# Substitutions in a minibinder against a Bacteroidota sorting domain

The target was a secretion system C-terminal sorting domain-containing protein from an unclassified member of the Bacteroidota, possibly represented here by a single domain. Its binding site was made up of β-strands and neighbouring loops.

Target sequence: MKPDFRIYPNPTNGELIIEKFDPDPIVVELYNSNGQQIKRFDLQLLENRINITDLCNGVYYMKLITKRNSIIKMIIKK

Starting sequence of the 92-residue binder: SVSAALAKRVLERIVGRMASDEEEEDRFVAIATVAVEEGNSEVSHVAMKIYGLVMTGEKSPESPEIRALIAELARLIAKASPKLQKVVASFN

Folding the sequences together gives this model.
Amino acid sequence: MKPDFRIYPNPTNGELIIEKFDPDPIVVELYNSNGQQIKRFDLQLLENRINITDLCNGVYYMKLITKRNSIIKMIIKK
Amino acid sequence: SVSAALAKRVLERIVGRMASDEEEEDRFVAIATVAVEEGNSEVSHVAMKIYGLVMTGEKSPESPEIRALIAELARLIAKASPKLQKVVASFN
């Protein structure tokens, strides 16, 4: 089985590390609890850092889109 | 179809365990994922609220607030798509 993503820390204070085990680029979309897309990142590296310090505290969902599939993770911003 | 009672029973187990059991957390996320993919904002909103309160330790899974949110989520799932209902039922 191909490895998944590792995303940490969760909860986060604003910085997230997203580790990929496949070198193909991915798109990461971040949505608030109302389903509105609020951030989009194009991630090229095996280890990527993204910053969401500007977001209100709360729960968000992150959609990680590869060329094969997509995966959803829940992210807590505190 | 899935009754609200069945959905509530499944959700009580999952929510009661997900802070200490990665498999149960994955099951909860799977339910929320289907709701998000189908644009069911009522289900996804309540699910995300439960997730945040329980996983941060702000509320106990047995607290009155979480019990009320689980009951609401179960009721919303009973009216949701067959796919969402099937996912919840599969975890029974």

At the start, binder helix 2 placed Thr33 against target Ile72 and Val36 against target Tyr61. From helix 3, Met48 lay against target Ser33, Val59, Tyr60, Tyr61 and Met74, Tyr51 against Met74 and Ile76, and Thr56 against Ile76.

All structures and binding effects below were computed by structure prediction, and are presumably reasonable estimates rather than measurements. Every substitution was made in the binder. Each mutant was compared with the parent sequence, the best design up to that point, and replaced it only if it was an improvement.

## Mutant 1

Changing Val36 to Thr and Tyr51 to Phe was predicted to destabilize the complex severely. No reliable binding pose emerged, so the new contacts could not be read. The pair added a hydroxyl where the binder had met target Tyr61 and removed one near Met74 and Ile76, and either change could have been responsible.

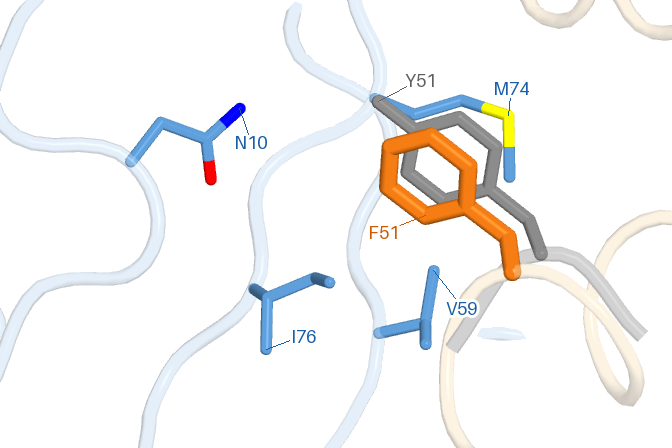
Tyr51 to Phe near target Asn10, Val59, Met74 and Ile76, with the old side chain gray, the new one orange and target residues blue. In every panel, a dashed line is a polar contact in that particular model; the description keeps to bonds found in a majority of the models.

## Mutant 2

With Met48 changed to Leu in helix 3, the binder was predicted to bind more weakly. Leucine kept target Ser33, Val59 and Met74 but lost Tyr60 and Tyr61. The longer, more flexible methionine probably spanned this patch better.

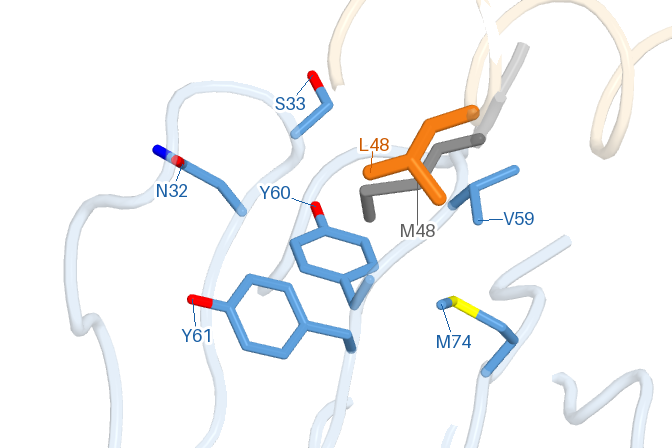
Met48 to Leu beside target Ser33, Val59, Tyr60, Tyr61 and Met74.

## Mutant 3

Val29 to Glu together with His45 to Gln was predicted to tighten binding, and this mutant became the parent sequence. In helix 2, valine had only grazed target Ile72 and Met74, whereas glutamate lay against Lys73, formed a salt bridge with it and hydrogen-bonded to the Met74 backbone. In helix 3, Gln45 replaced faint contacts with target Ser33 and Asn34 by a hydrogen bond to Asn34.

Binder Phe28 also gained packing against Met74, and Tyr51 a hydrogen bond to target Asn10. The benefit could not be divided between the two substitutions.

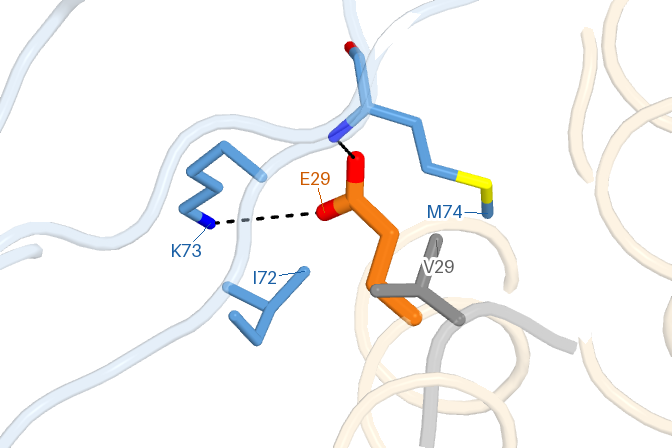
Val29 to Glu beside target Ile72, Lys73 and Met74.

## Mutant 4

Ala47 to Met, in helix 3, was predicted to stabilize the complex and was carried forward. Alanine had made no persistent target contact, and methionine only brushed target Met74, while the bond from binder Gln45 to target Asn34 disappeared. These contacts did not readily explain the gain.

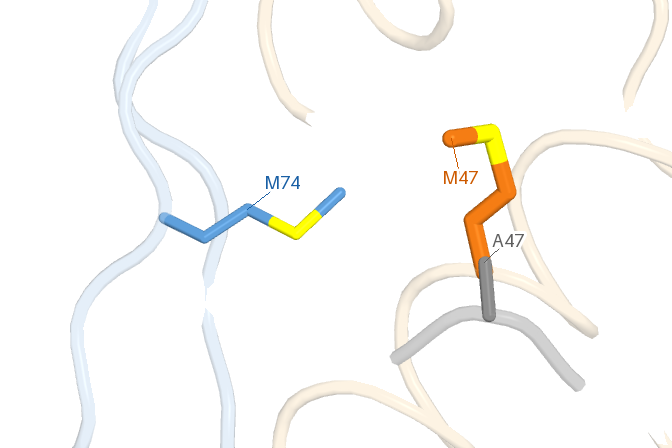
Ala47 to Met near target Met74.

## Mutant 5

Much weaker binding was predicted for Glu29 to Pro combined with Met55 to Ile. Proline lost the salt bridge to target Lys73 and the bond to the Met74 backbone, and may also have distorted helix 2. Ile55 in helix 3 met target Ile76 more fully than methionine had, and binder Ser44 gained contacts with target Tyr61. The losses at position 29 were the likelier cause, although neither substitution was tested alone.

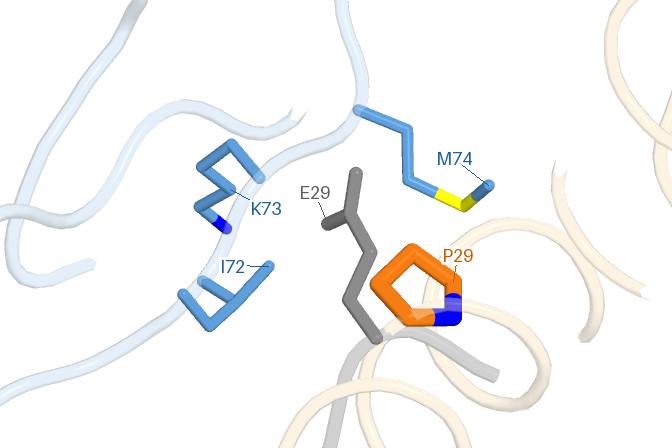
Glu29 to Pro beside target Ile72, Lys73 and Met74.

## Mutant 6

Phe28 to Asn, in helix 2, was predicted to destabilize the complex. The aromatic ring had rested on target Met74, which the small polar amide hardly reached. Binder Asp26 also lost a salt bridge to target Lys73, and Glu29 its bond to the Met74 backbone, suggesting that the ring helped to seat the helix.

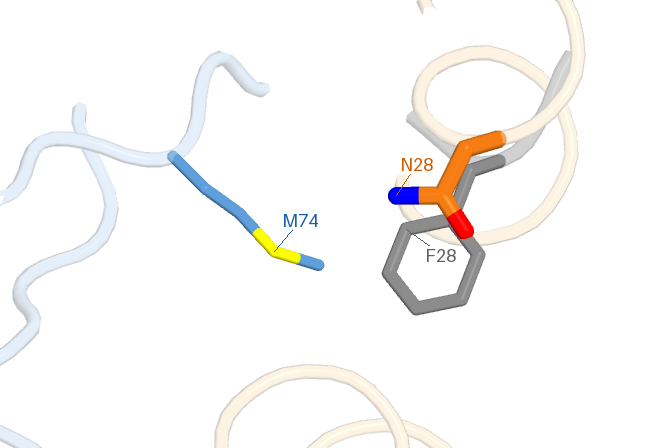
Phe28 to Asn beside target Met74.

## Mutant 7

The Thr33 to Ile mutant was predicted to bind far more weakly. Isoleucine packed against target Ile71 and Ile72, but threonine's hydrogen bond to the Ile72 backbone was gone. Despite the greasy neighbours, this position apparently needed a hydroxyl to satisfy the exposed backbone of the strand.

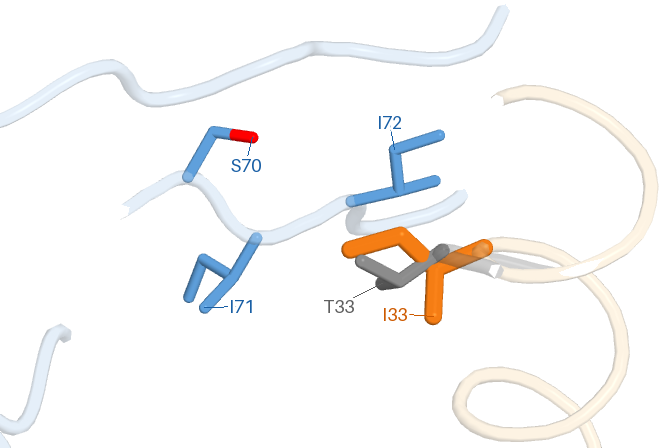
Thr33 to Ile beside target Ser70, Ile71 and Ile72.

## Mutant 8

Glu29 to Thr, on its own, was predicted to destabilize the complex strongly. The short, neutral side chain engaged neither target Lys73 nor the Met74 backbone and only skimmed Ile72. Binder Thr33 lost its bond to the Ile72 backbone as well, so the two polar anchors may have supported each other.

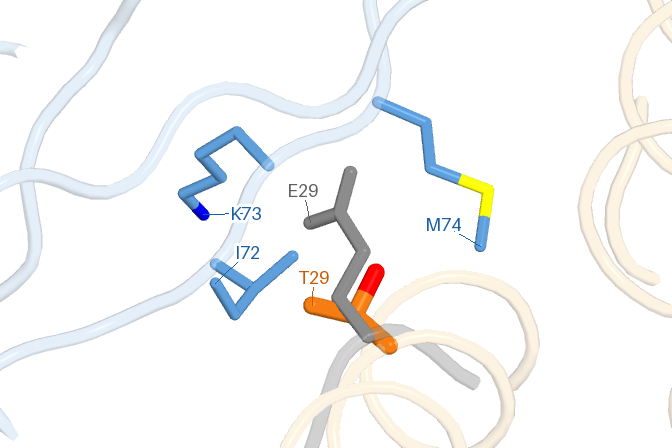
Glu29 to Thr beside target Ile72, Lys73 and Met74.

## Mutant 9

Changing Tyr51 to Asn was predicted to weaken binding greatly. Tyrosine had packed against target Met74 and Ile76 while hydrogen-bonding to Asn10 and the Met74 backbone. Asparagine, polar but presumably too short, kept only the Met74 packing. In helix 2, the Asp26 bridge to target Lys73 and the Glu29 bond to the Met74 backbone were also lost.

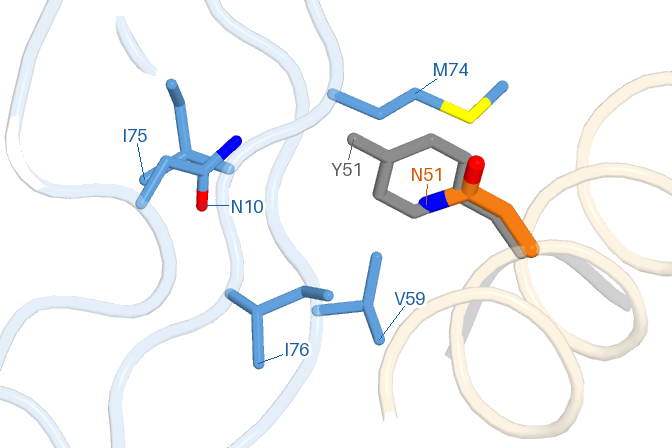
Tyr51 to Asn among target Asn10, Val59, Met74 and Ile76.

## Mutant 10

Ser44 to Leu, in helix 3, was predicted to bind more tightly and became the new parent sequence. Serine had made no lasting contact with the target, whereas leucine lay against target Tyr61. Covering more of that aromatic ring with a nonpolar side chain plausibly supplied the gain.

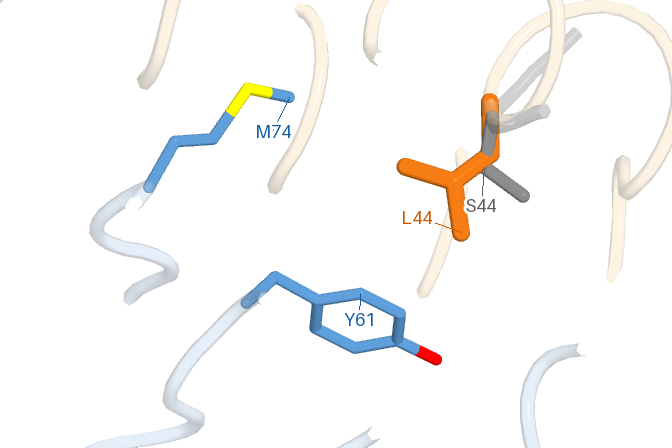
Ser44 to Leu near target Tyr61 and Met74.

## Mutant 11

Weaker binding was predicted when Glu25, in helix 2, was changed to Tyr. Glutamate had been in marginal contact with target Asn10, and the ring added only an equally faint contact with Met74. Binder Asp26 lost its bridge to target Lys73, so the extra bulk may have disturbed its surroundings without finding useful packing.

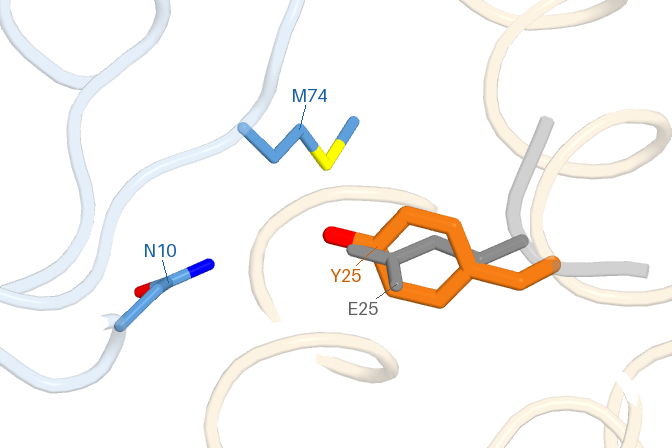
Glu25 to Tyr near target Asn10 and Met74.

## Mutant 12

Phe28 to Tyr left predicted binding essentially unchanged and was not kept. Both rings rested on target Met74. Together with the asparagine mutant, this suggested that the ring mattered and the added hydroxyl did not.

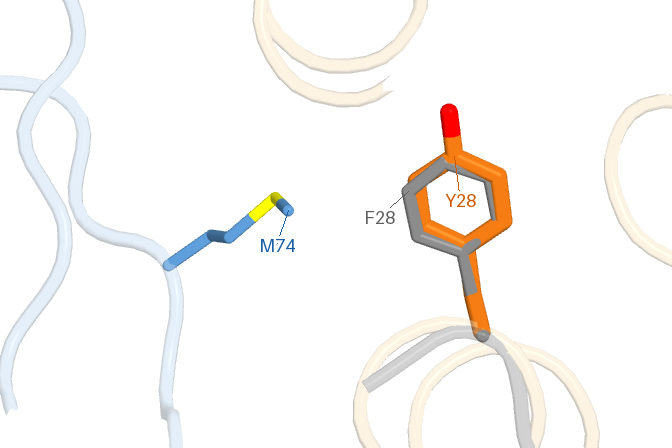
Phe28 to Tyr beside target Met74.

## Mutant 13

Tyr51 to Leu was predicted to leave the complex much less stable. Leucine still packed against target Met74 and Ile76 but could not hydrogen-bond to Asn10 or the Met74 backbone. Binder Met48 lost contact with Met74, while Met55 gained contact with Ile76. Nonpolar packing alone appeared insufficient at position 51.

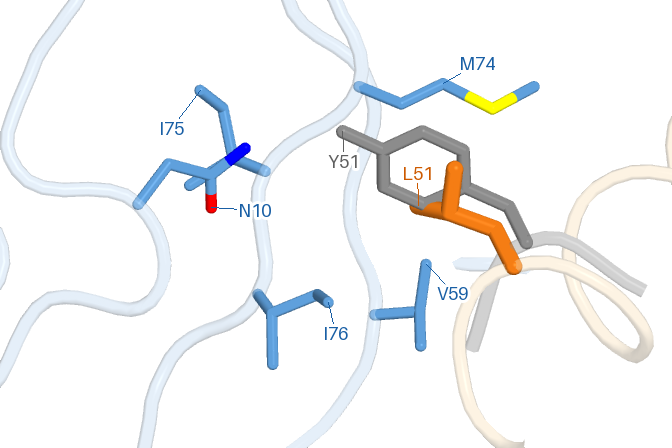
Tyr51 to Leu among target Asn10, Val59, Met74 and Ile76.

## Mutant 14

For Glu29 to Trp, the prediction was far weaker binding. The indole lay against target Lys73, but both the salt bridge and the bond to the Met74 backbone were absent. Bulk did not seem to replace these polar interactions.

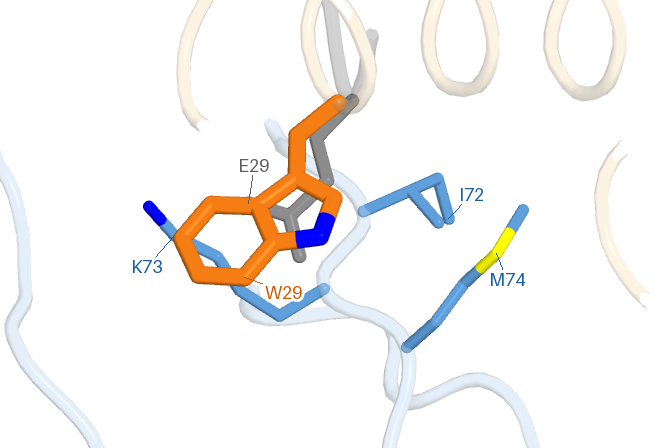
Glu29 to Trp beside target Ile72, Lys73 and Met74.

## Mutant 15

Asp26 to Glu with Met48 to Leu was predicted to bind about as well as the parent sequence, which was retained. In helix 2, Asp26 had formed salt bridges with target Arg6 and Lys73 while sitting near the like-charged Asp4. Glu26 had neither the bridges nor that close approach, and only grazed target Pro3 and Lys73.

Leu48 lost target Tyr60 but, unlike in mutant 2, kept Tyr61. This may explain why it was tolerated, although the background and the accompanying substitution also differed.

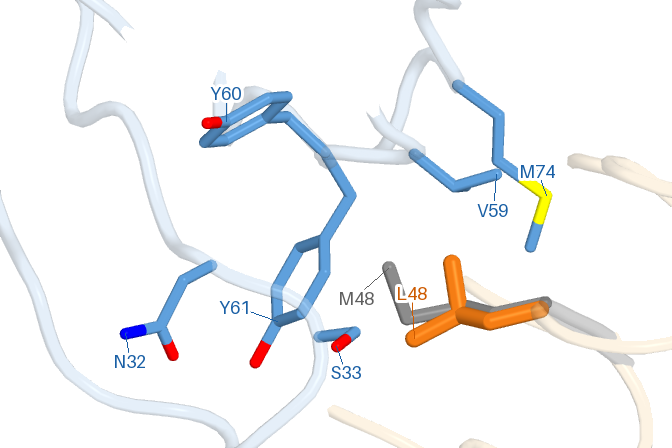
Met48 to Leu beside target Ser33, Val59, Tyr60, Tyr61 and Met74.

## Mutant 16

Glu22 to Gln, in helix 2, had no clear effect on predicted stability and was not adopted. A salt bridge with target Arg6 gave way to simple packing against it. That bridge probably contributed little, as is common for ion pairs exposed to water.

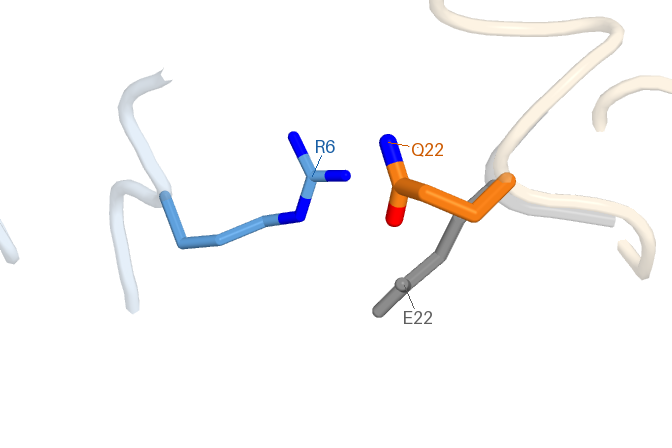
Glu22 to Gln beside target Arg6.

## Mutant 17

The Tyr51 to Ser mutant was predicted to bind more weakly. Serine touched target Met74 but lost Ile76 and both hydrogen bonds, its hydroxyl presumably lying too close to the helix to reach. Binder Met55 gained packing against Ile76, and Phe28 lost its packing against Met74. The contacts did not show why the penalty was milder than with asparagine or leucine.

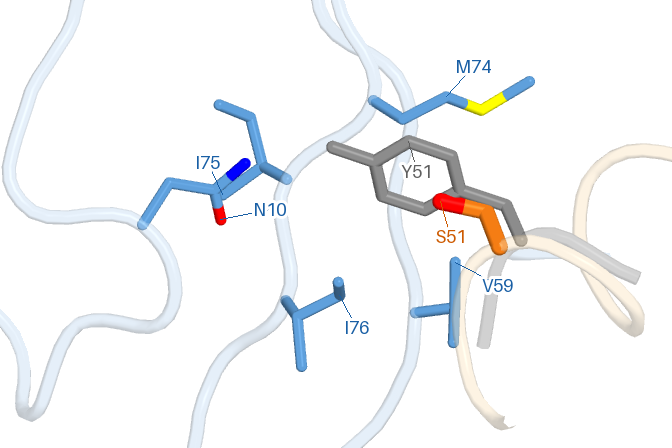
Tyr51 to Ser among target Asn10, Val59, Met74 and Ile76.

## Mutant 18

Glu29 to Gln was predicted to destabilize the complex. Glutamine packed against target Lys73 and Met74 and preserved the bond to the Met74 backbone, but could not form the salt bridge. Since the penalty was smaller than with threonine or tryptophan, which lost both interactions, charge and hydrogen bonding each seemed to contribute.

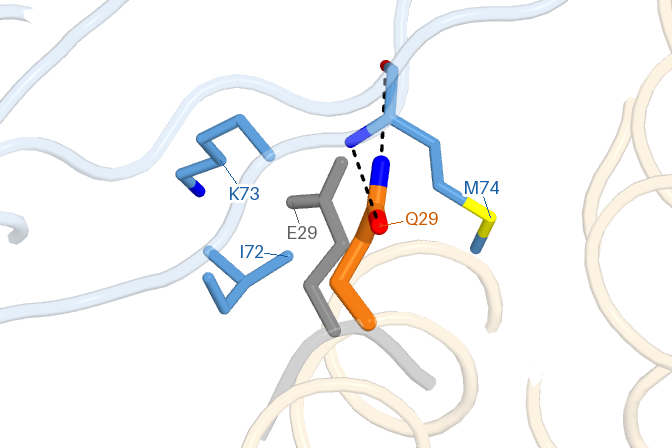
Glu29 to Gln beside target Ile72, Lys73 and Met74.

## Mutant 19

Asp26 to Asn made little difference to predicted binding, and the parent sequence stood. A hydrogen bond to target Lys73 replaced the salt bridges with Arg6 and Lys73. Relief of the repulsion from target Asp4 may have offset their loss.

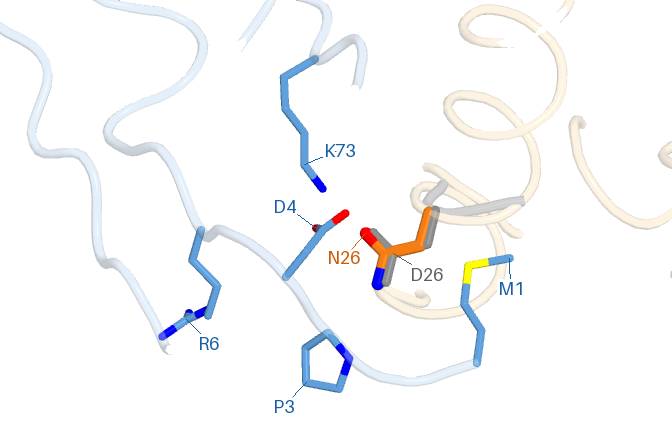
Asp26 to Asn near target Asp4, Arg6 and Lys73.

## The best design and what the target favored

The best design was mutant 10, which carried Val29 to Glu, Ser44 to Leu, His45 to Gln and Ala47 to Met. It was predicted to bind far more tightly than the starting design, with a confidently modelled interface.

Final sequence: SVSAALAKRVLERIVGRMASDEEEEDRFEAIATVAVEEGNSEVLQVMMKIYGLVMTGEKSPESPEIRALIAELARLIAKASPKLQKVVASFN

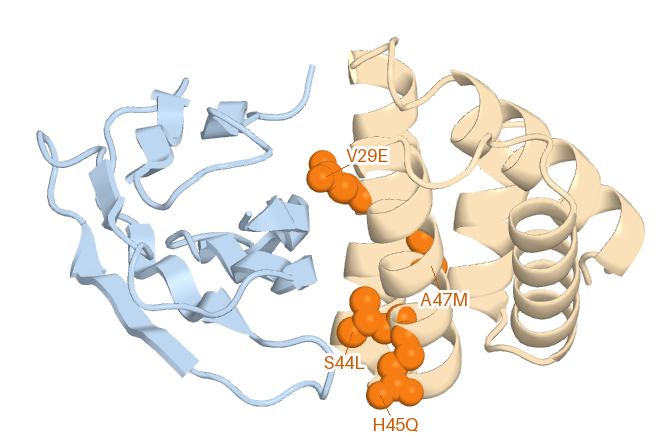
The final complex, with the target pale blue, the binder pale orange and side chains that differ from the start as orange spheres.

The predictions favored three polar anchors along the target strand from Ile72 to Ile76. Binder position 29 called for glutamate, which reached both Lys73 and the Met74 backbone. Position 33 preferred threonine, bonded to the Ile72 backbone. Position 51 called for tyrosine, which combined packing against Met74 and Ile76 with hydrogen bonds to Asn10 and the Met74 backbone.

Around these anchors, the models favored nonpolar cover: an aromatic ring at binder position 28 against target Met74, leucine at 44 against Tyr61, and methionine at 48 across Val59 to Tyr61, where leucine was tolerated in only one setting. Methionine at 47 helped for unclear reasons. Binder Val36 and Thr56 completed the packing but were never varied alone, and the charges at 22 and 26 could each be removed with little effect.

The changes to avoid, according to the predictions, were trading an anchor's hydrogen bonds for nonpolar contact, shortening the side chain at 29 or 51, neutralizing Glu29, replacing the ring at 28 with a small polar group, and placing a bulky ring at 25.